Biochemist: How does a nanobody grip a surface where greasy side chains lie among charged groups and exposed backbone? It has to cover the former without stranding the latter away from water. Our target is a transcription elongation factor GreA/GreB C-terminal domain-containing protein from Burkholderiales.

The target sequence is: MTTPSPLPLADAERLLTELDHQRLRRHASSHGALRDLLDNADLLPSPQLPGDVVSMNSEVEVLEPGSGRLQRLTLCYPAEADAEQGRISVLSPVGLSLLGRAVGSQARWQAGQGAVGALHIRALRYQPEAAGDFHR

The starting nanobody, numbered sequentially rather than by an antibody scheme, is: EVQLVESGGGVVQPGGSLRLSCAASGFVFNIPDMAWYRQAAGIERELIASITFGGTTNYVDSVKGRFTISRDNSENTMYLQMNSLRAEDTGLYYCAREDLLVEDGLYWGQGTLVTVSS

Predicted starting complex, target first:
Amino acid sequence: MTTPSPLPLADAERLLTELDHQRLRRHASSHGALRDLLDNADLLPSPQLPGDVVSMNSEVEVLEPGSGRLQRLTLCYPAEADAEQGRISVLSPVGLSLLGRAVGSQARWQAGQGAVGALHIRALRYQPEAAGDFHR
Amino acid sequence: EVQLVESGGGVVQPGGSLRLSCAASGFVFNIPDMAWYRQAAGIERELIASITFGGTTNYVDSVKGRFTISRDNSENTMYLQMNSLRAEDTGLYYCAREDLLVEDGLYWGQGTLVTVSS
Repeated sequence: MTTPSPLPLADAERLLTELDHQRLRRHASSHGALRDLLDNADLLPSPQLPGDVVSMNSEVEVLEPGSGRLQRLTLCYPAEADAEQGRISVLSPVGLSLLGRAVGSQARWQAGQGAVGALHIRALRYQPEAAGDFHR
Repeated sequence: EVQLVESGGGVVQPGGSLRLSCAASGFVFNIPDMAWYRQAAGIERELIASITFGGTTNYVDSVKGRFTISRDNSENTMYLQMNSLRAEDTGLYYCAREDLLVEDGLYWGQGTLVTVSS
């Protein structure tokens, strides 16, 4: 018997800034799913990241398809996480599923014995790169 | 804050029935699977049944045909109907659910005790 553990689906390539990739590598030593994501991501300089791609510190509006609930989440590094305030660690299942995906696509994961969970990425309310905040 | 609260345990004779409930609160998303685990004295917790948001169920062989897991997504509540109870079903019953917004976010309730004795 194994404890169920949600894993992000690797069903599309991710787009990351070079900066986010470099910073995230420091967190990947003990987190295999993040390491796999980083190893397979396409990289761009921060100013070239499309404005509809979820980056670190982006504020994302997501739709839960089963409930129809809209949620606003900020993707952050682990030390800054505060789930009650909507600040979610990139290492969480939802956080890993969001990173590097575009508005209009889904963040997807496989949970337990087989259901694929999904959130619809409806909007970016803030992206550091689009705002010119290249140091965030 | 996330919470899972089990209820419905008690003392029952062999062949009897109990219905366990697990009320979930504080979770942002309803999508994660919910599950029942059982812990007998001196044994590690074992998964006995799980149910997805969409209602797909899974059971270990020892409870198939006797236990039925269900969930009411509008009430954020999961149930375990236990029929034809046996002495080996005695144990502490926990519900479990993932919080997908945190690392290693598997949460457990406090457990509800089921005792099957003649």

Structural biologist: All structures and binding outcomes here are computed, with no experimental measurements behind them. At the start, the binder's CDR3 sets Leu100 against target Pro6, Pro93 and Trp109, with a backbone hydrogen bond to target Val94. Binder Leu101 meets target Leu73, Ile88 and Val94, while Phe29, in CDR1, rests on target Glu64 and Leu119.

Biochemist: Call the best design so far the template. Should I prioritize the binder swaps V28Q+N30H+N58L?

Structural biologist: No, predicted binding falls. In the template, binder Val28 and Asn30 make backbone hydrogen bonds to target Arg69 and Glu64, and binder Asn58 grazes target Gln113. This design cannot be placed reliably, so disruption of the CDR1 contacts is only a guess.

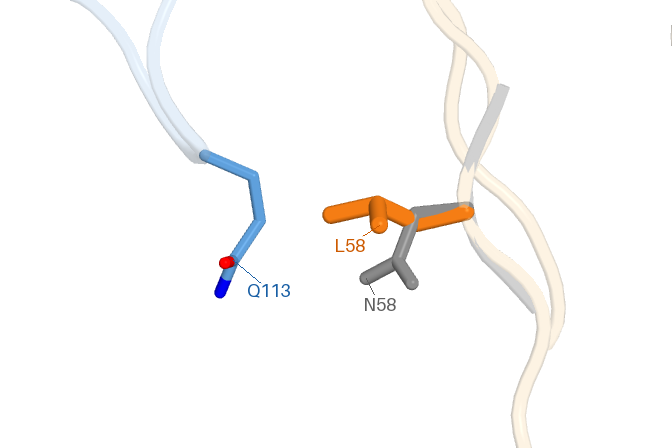
N58L near target Gln113, overlaid on the earlier pose, with the old side chain gray, the new one orange and the target blue. Here and below, any dashes link polar atoms that lie close in one sampled model; the description keeps to bonds found in a majority of the models.

Biochemist: Does D33L+N58S+V102P tend to improve or spoil binding?

Structural biologist: It is predicted to spoil it badly. All three original residues touch the target only lightly, and no dependable pose emerges afterward. Proline may distort the binder's backbone beside Leu100 and Leu101, but its effect is not isolated.

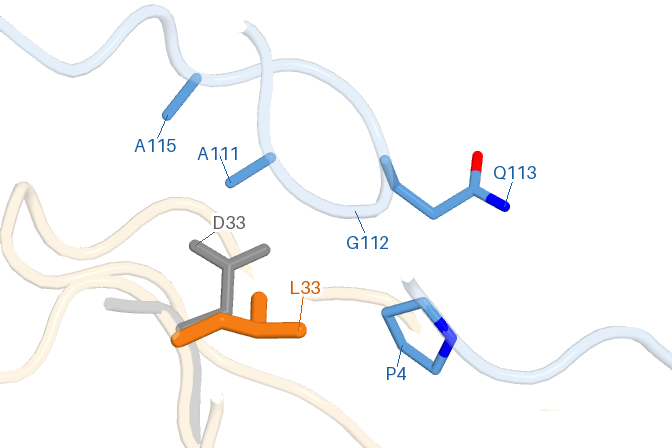
D33L overlaid on the earlier pose, near target Ala111, Gly112 and Gln113.

Biochemist: Claim: M34E+G55D+E98R binds better than the template. Agree or disagree?

Structural biologist: Agree, it is predicted to bind far better and becomes the template. Binder position 98 gives up its contact with target Pro6, and none of the new side chains touches the target steadily, so direct contacts don't explain the gain. The pose shifts, however, bringing binder Val28 onto target Ala83 and binder Phe29 onto target Ala83 and Gly86. The changed charges may favor that seating indirectly.

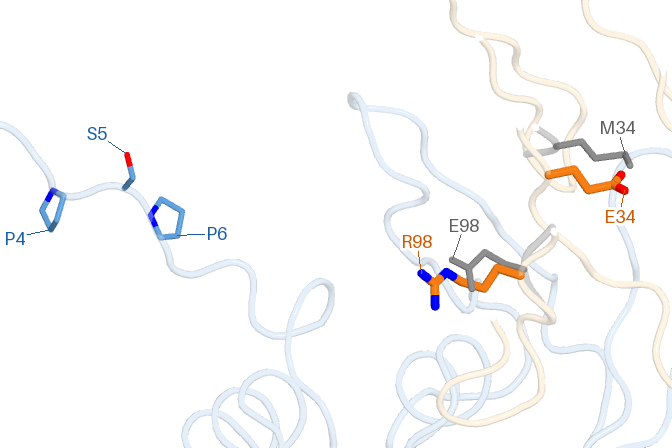
E98R and M34E, with target Pro4, Ser5 and Pro6.

Biochemist: Would V28T+F29Y+D104G bind less well than this template?

Structural biologist: Yes, far less well in the prediction. Binder Thr28 loses valine's packing on target Ala83 and only brushes Glu84. Binder Tyr29 lies along target residues 83 to 86 but lacks phenylalanine's contact with Ile88. Binder position 104 has no stable contact either way. Lost nonpolar packing in CDR1 is a plausible cost.

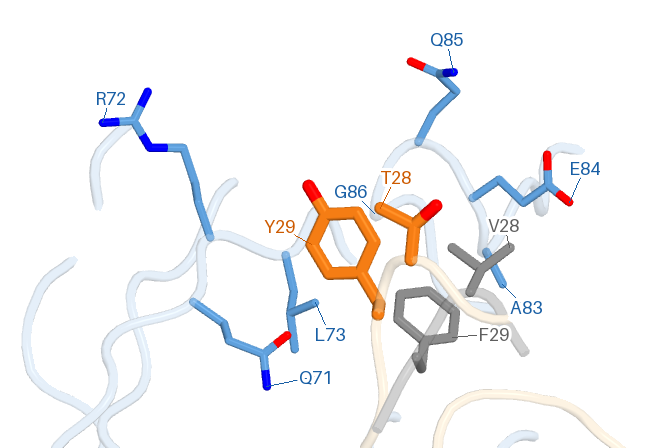
F29Y and V28T, with target Ala83, Glu84, Gln85 and Gly86.

Biochemist: Is F53Y+L100F+V102L worth prioritizing?

Structural biologist: No, modelled binding drops. In CDR2, Phe53 covers target Glu64, Trp109 and Leu119, whereas tyrosine hydrogen-bonds to Glu64 and leaves the hydrophobic pair. Binder Phe100 keeps the backbone bond and adds target Ala111, while binder Leu102 remains peripheral. The pose moves, and binder Phe29 loses target Ala83 and Ile88, so the extra bulk may cost packing elsewhere.

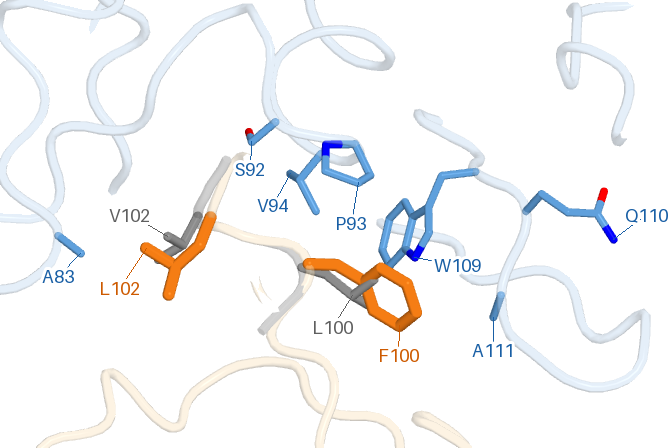
L100F and V102L, with target Pro93, Val94, Trp109 and Ala111.

Biochemist: Does V28I+F29H+D33F help or hurt?

Structural biologist: It is expected to hurt greatly. Binder Ile28 adds target Glu84, and binder Phe33 settles on target Ala111. But binder His29 keeps only target Ala83, losing Gly86 and Ile88. The smaller, more polar ring may cover that patch poorly.

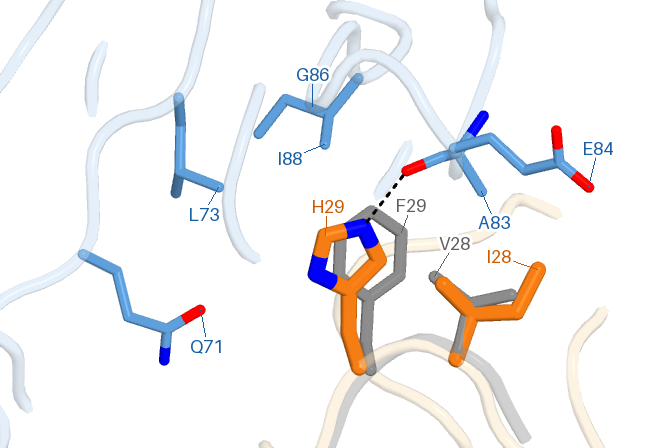
F29H and V28I, with target Ala83, Glu84, Gly86 and Ile88.

Biochemist: Claim: F29Y+D33E+F53V beats the template. Agree?

Structural biologist: Disagree; predicted binding is about equal, and the template stays. Binder Tyr29 reaches target Leu73, and the longer Glu33 hydrogen-bonds to target Trp109. The small binder Val53 loses target Leu119, and binder Val28 leaves target Ala83. Gains and losses may cancel.

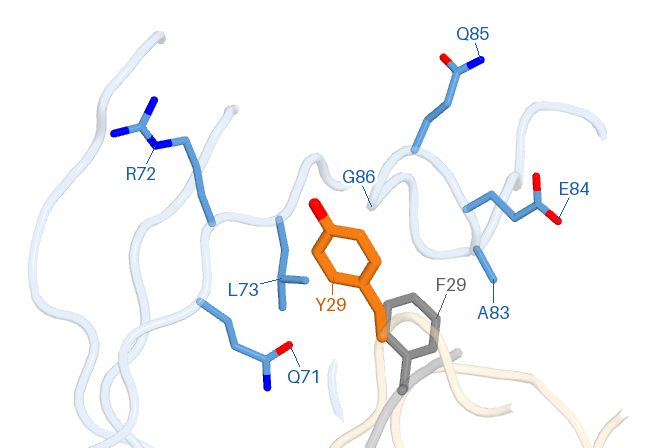
F29Y, with target Leu73, Glu84, Gln85 and Gly86.

Biochemist: Would D33L+F53R+T56L bind less well?

Structural biologist: Yes, computed binding is much weaker. Binder Arg53 forms a salt bridge with target Glu64, but abandons Trp109 and Leu119 and approaches the target's positive Arg69. Binder Leu56 loses threonine's contact with target Ala115, and binder Leu33 hardly engages. The salt bridge probably cannot repay the repulsion and lost packing.

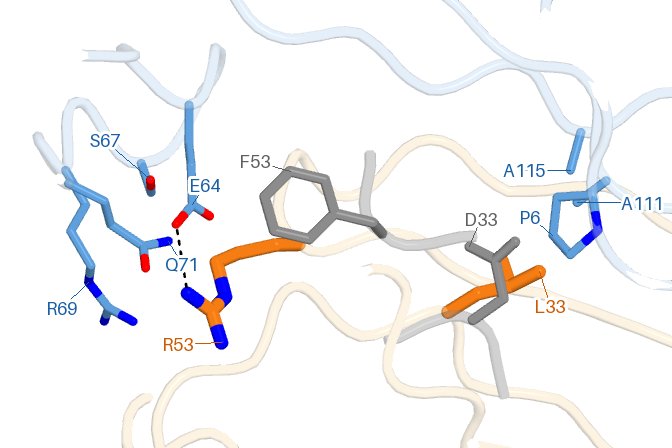
F53R and D33L, with target Glu64, Ser67, Arg69 and Ala111.

Biochemist: Should I prioritize F29Y+P32S+D104G?

Structural biologist: Yes, predicted binding rises sharply, and this becomes the template. The binder's ring at 29 trades target Ala83 and Ile88 for Gln71 and Leu73, keeping Gly86. That mixed polar and greasy patch plausibly suits tyrosine. Binder positions 32 and 104 make no lasting contact before or after. Since F29Y+D104G fares badly alongside V28T, context matters: keeping Val28, freeing the loop from Pro32, or both may let the ring settle.

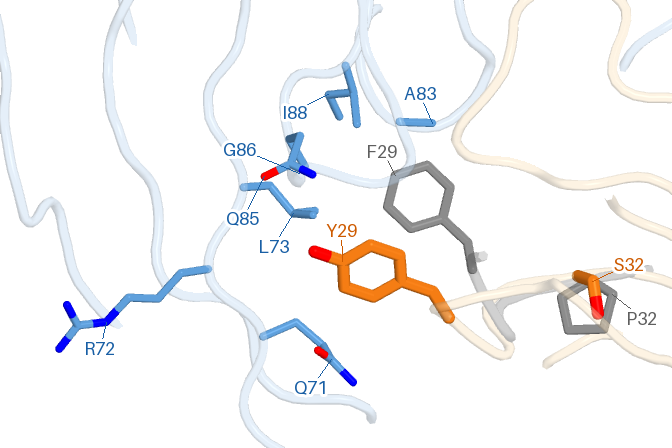
F29Y and P32S, with target Gln71, Leu73 and Gly86.

Biochemist: Does V28W+F53L+L100F improve or spoil binding?

Structural biologist: It spoils predicted binding severely. Binder Trp28 finds only target Glu84, as valine does, and binder Leu53 keeps target Trp109 but loses Glu64 and Leu119. Binder Phe100 again accompanies a shifted pose, here with CDR2 losing target Ala111, Gln113 and Ala115. Loosening that loop may explain the drop.

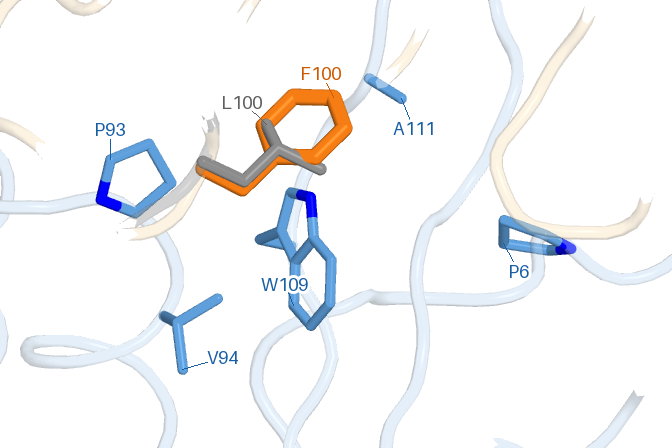
L100F, with target Pro6, Pro93, Val94, Trp109 and Ala111.

Biochemist: Claim: G26K+Y29R+L101D is a better binder. Agree or disagree?

Structural biologist: Disagree; it is modelled as far worse. Binder Leu101 sits against target Leu73, Ile88 and Val94, whereas aspartate scarcely engages the surface. Taking a carboxylate out of water for such a greasy patch is costly, making it the likeliest culprit. Binder Arg29 hydrogen-bonds to target Gln71 and the Ala83 backbone, and binder Lys26 finds no steady partner.

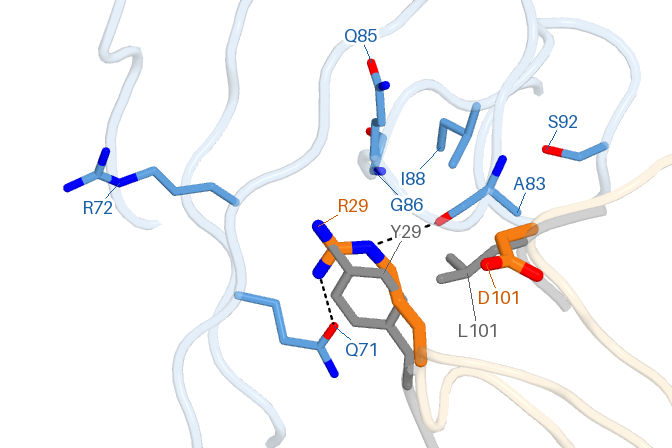
Y29R and L101D, with target Gln71, Ala83, Ile88 and Ser92.

Biochemist: Would S32P+E34M+D55G bind less well than the template?

Structural biologist: Yes, it is expected to bind far less well. These swaps restore starting residues at positions with no stable target contact, yet the pose becomes uncertain. Contacts can't explain that, though loop shape or overall charge might. The binder's Tyr29, Arg98 and Gly104 are apparently not enough alone.

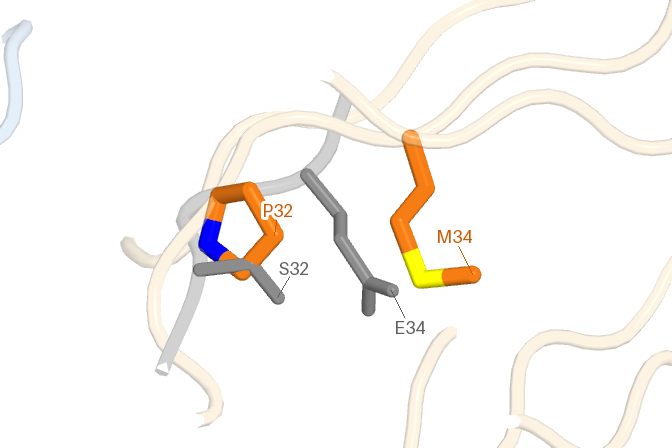
E34M and S32P, with no target residue near enough to draw.

Biochemist: Should D33S+E103R+L106Q get priority?

Structural biologist: No, computed binding falls steeply. In the template, binder Glu103 leans on target Leu91, while binder Asp33 and Leu106 have little or no contact. The charge reversal at 103 is a suspect, but there is no trustworthy pose to inspect.

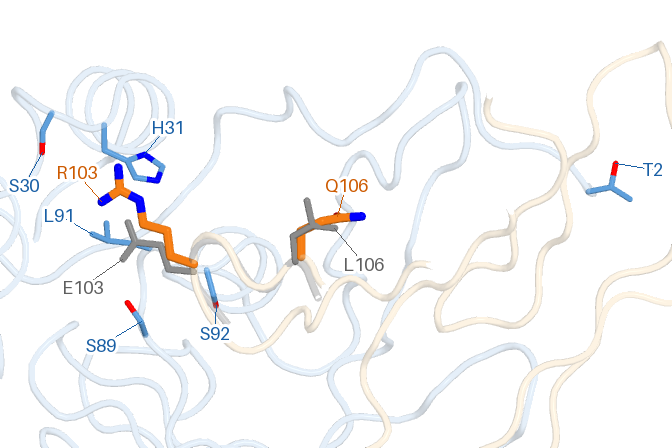
E103R and L106Q, with target His31, Ser89 and Leu91.

Biochemist: Does F53L+R98N+V102Y tend to help or harm?

Structural biologist: It is predicted to do considerable harm. In this template, binder Arg98 hydrogen-bonds to the backbone of target Thr3 and Pro4 and lies along Ser5 and Pro6. The shorter asparagine retains only Pro6, suggesting that reach matters. Binder Leu53 exchanges target Glu64 for Pro65, and binder Tyr102 gains target Ala83, but CDR2 also loses target Ala111 and Ala115.

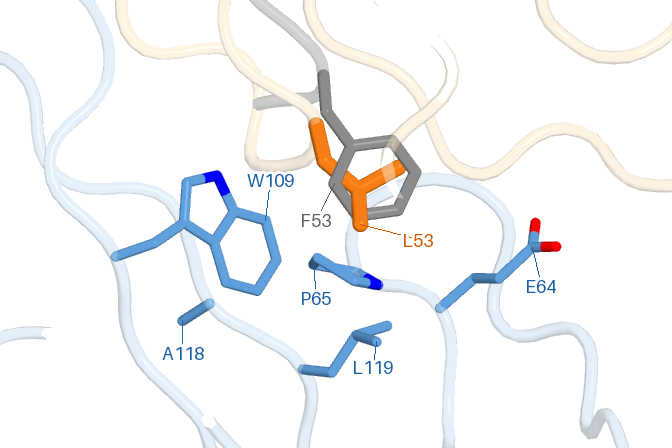
F53L, with target Glu64, Pro65, Trp109 and Leu119.

Biochemist: Claim: Y29F+I31L+L100F improves on the template. Agree?

Structural biologist: Disagree; predicted binding is far weaker. Binder Phe29 leaves target Gln71, Leu73 and Gly86 for Ala83. Binder Leu31 adds target Glu64 and binder Phe100 adds target Ala111, but the pose shifts and binder Phe53 loses target Leu119. Each design with Phe100 also separates binder Thr52 from target Ala111, so the ring may crowd CDR2.

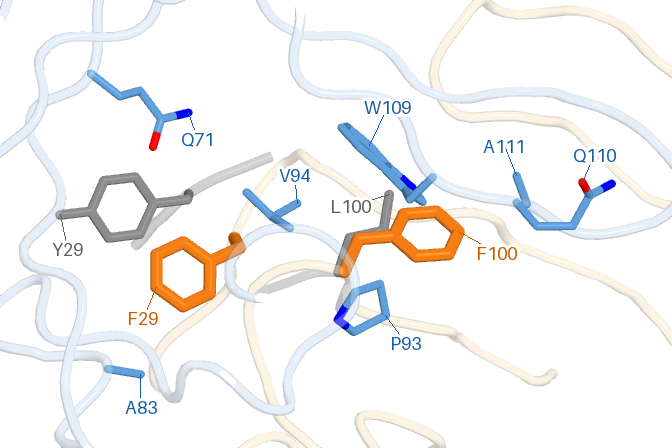
L100F and Y29F, with target Gln71, Ala83, Trp109 and Ala111.

Biochemist: Would L100K+L101Y+E103L bind less well?

Structural biologist: Yes, much less well by prediction. No convincing pose remains. The binder's leucines normally cover hydrophobic target residues including Pro93, Val94 and Trp109, so a charge at 100 and a bulky ring at 101 probably fit poorly. Losing binder Glu103 may contribute.

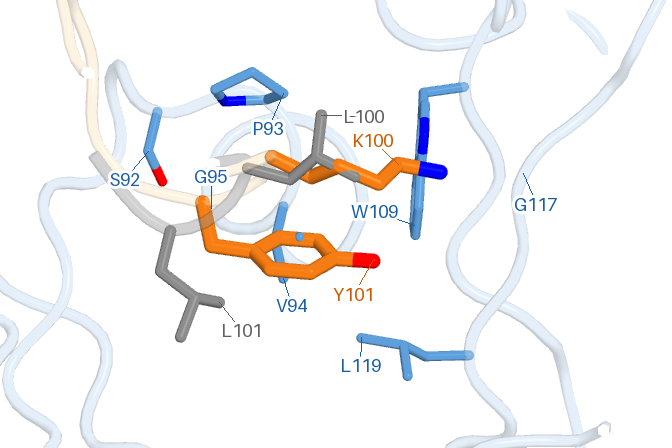
L101Y and L100K overlaid on the earlier pose, with target Pro93, Val94 and Trp109.

Biochemist: Should I put D33L+V102Y+E103L forward?

Structural biologist: No, expected binding drops a long way. Binder Asp33 and Val102 only skim the target, and Glu103 rests on target Leu91; their replacements cannot be placed with confidence. Removing both acids may upset the charge balance, or tyrosine may crowd the loop.

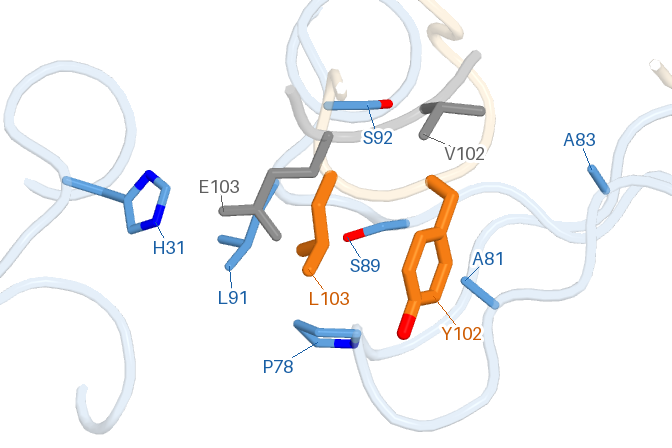
E103L and V102Y, with target Ala83, Ser89, Leu91 and Ser92.

Biochemist: Does Y29F+F53Y+T56S improve or spoil binding?

Structural biologist: It spoils modelled binding badly. Binder Phe29 keeps tyrosine's partners, and binder Tyr53 keeps its packing while adding a hydrogen bond to target Glu64. But binder Ser56, lacking threonine's methyl, only grazes target Ala115, and binder Ile31 and Thr52 lose target Leu119 and Ala111, respectively. These modest changes only partly explain so large a fall.

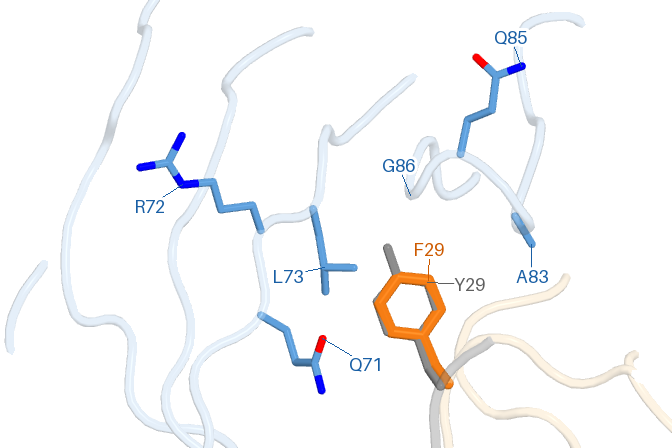
Y29F, with target Gln71, Leu73 and Gly86.

Biochemist: Which design is best overall?

Structural biologist: The template carrying F29Y+P32S+M34E+G55D+E98R+D104G, which has a confidently modelled interface and is predicted to bind far better than the start.

Its sequence is: EVQLVESGGGVVQPGGSLRLSCAASGFVYNISDEAWYRQAAGIERELIASITFGDTTNYVDSVKGRFTISRDNSENTMYLQMNSLRAEDTGLYYCARRDLLVEGGLYWGQGTLVTVSS

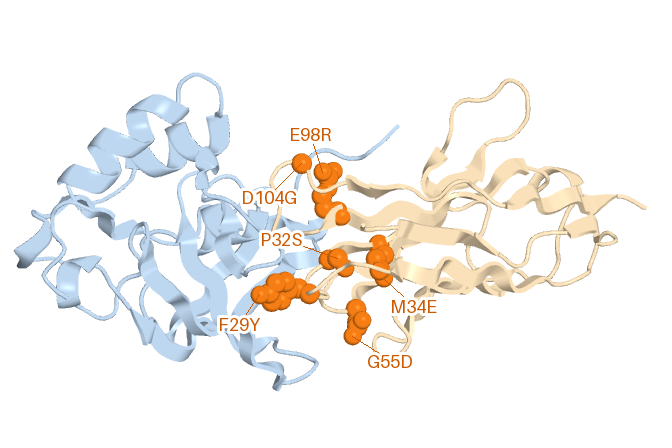
The final complex, with the target pale blue, the binder pale orange and side chains that differ from the start as orange spheres.

Biochemist: So what does this target want from a binder?

Structural biologist: The swaps come in groups, so individual preferences are inferences. The predictions favor an aliphatic center, with binder Leu100 and Leu101 covering target Leu73, Ile88, Pro93, Val94 and Trp109, and a backbone hydrogen bond to Val94. Aromatic rings flank it: binder Tyr29 on target Gln71, Leu73 and Gly86, and binder Phe53 on target Glu64, Trp109 and Leu119. At the edges, they favor a long hydrogen-bond donor, binder Arg98, for the target's N-terminal backbone, and binder Thr52 and Thr56 against target Ala111 and Ala115. They also favor keeping the binder's Val28 and Glu103, plus Ser32, Glu34 and Asp55 as a set, although that set makes no steady contact.

The predictions disfavor designs with charge or extra bulk at binder positions 100 and 101, a positive residue at 53 beside target Arg69, or a new hydrogen bond that comes with lost packing across the interface.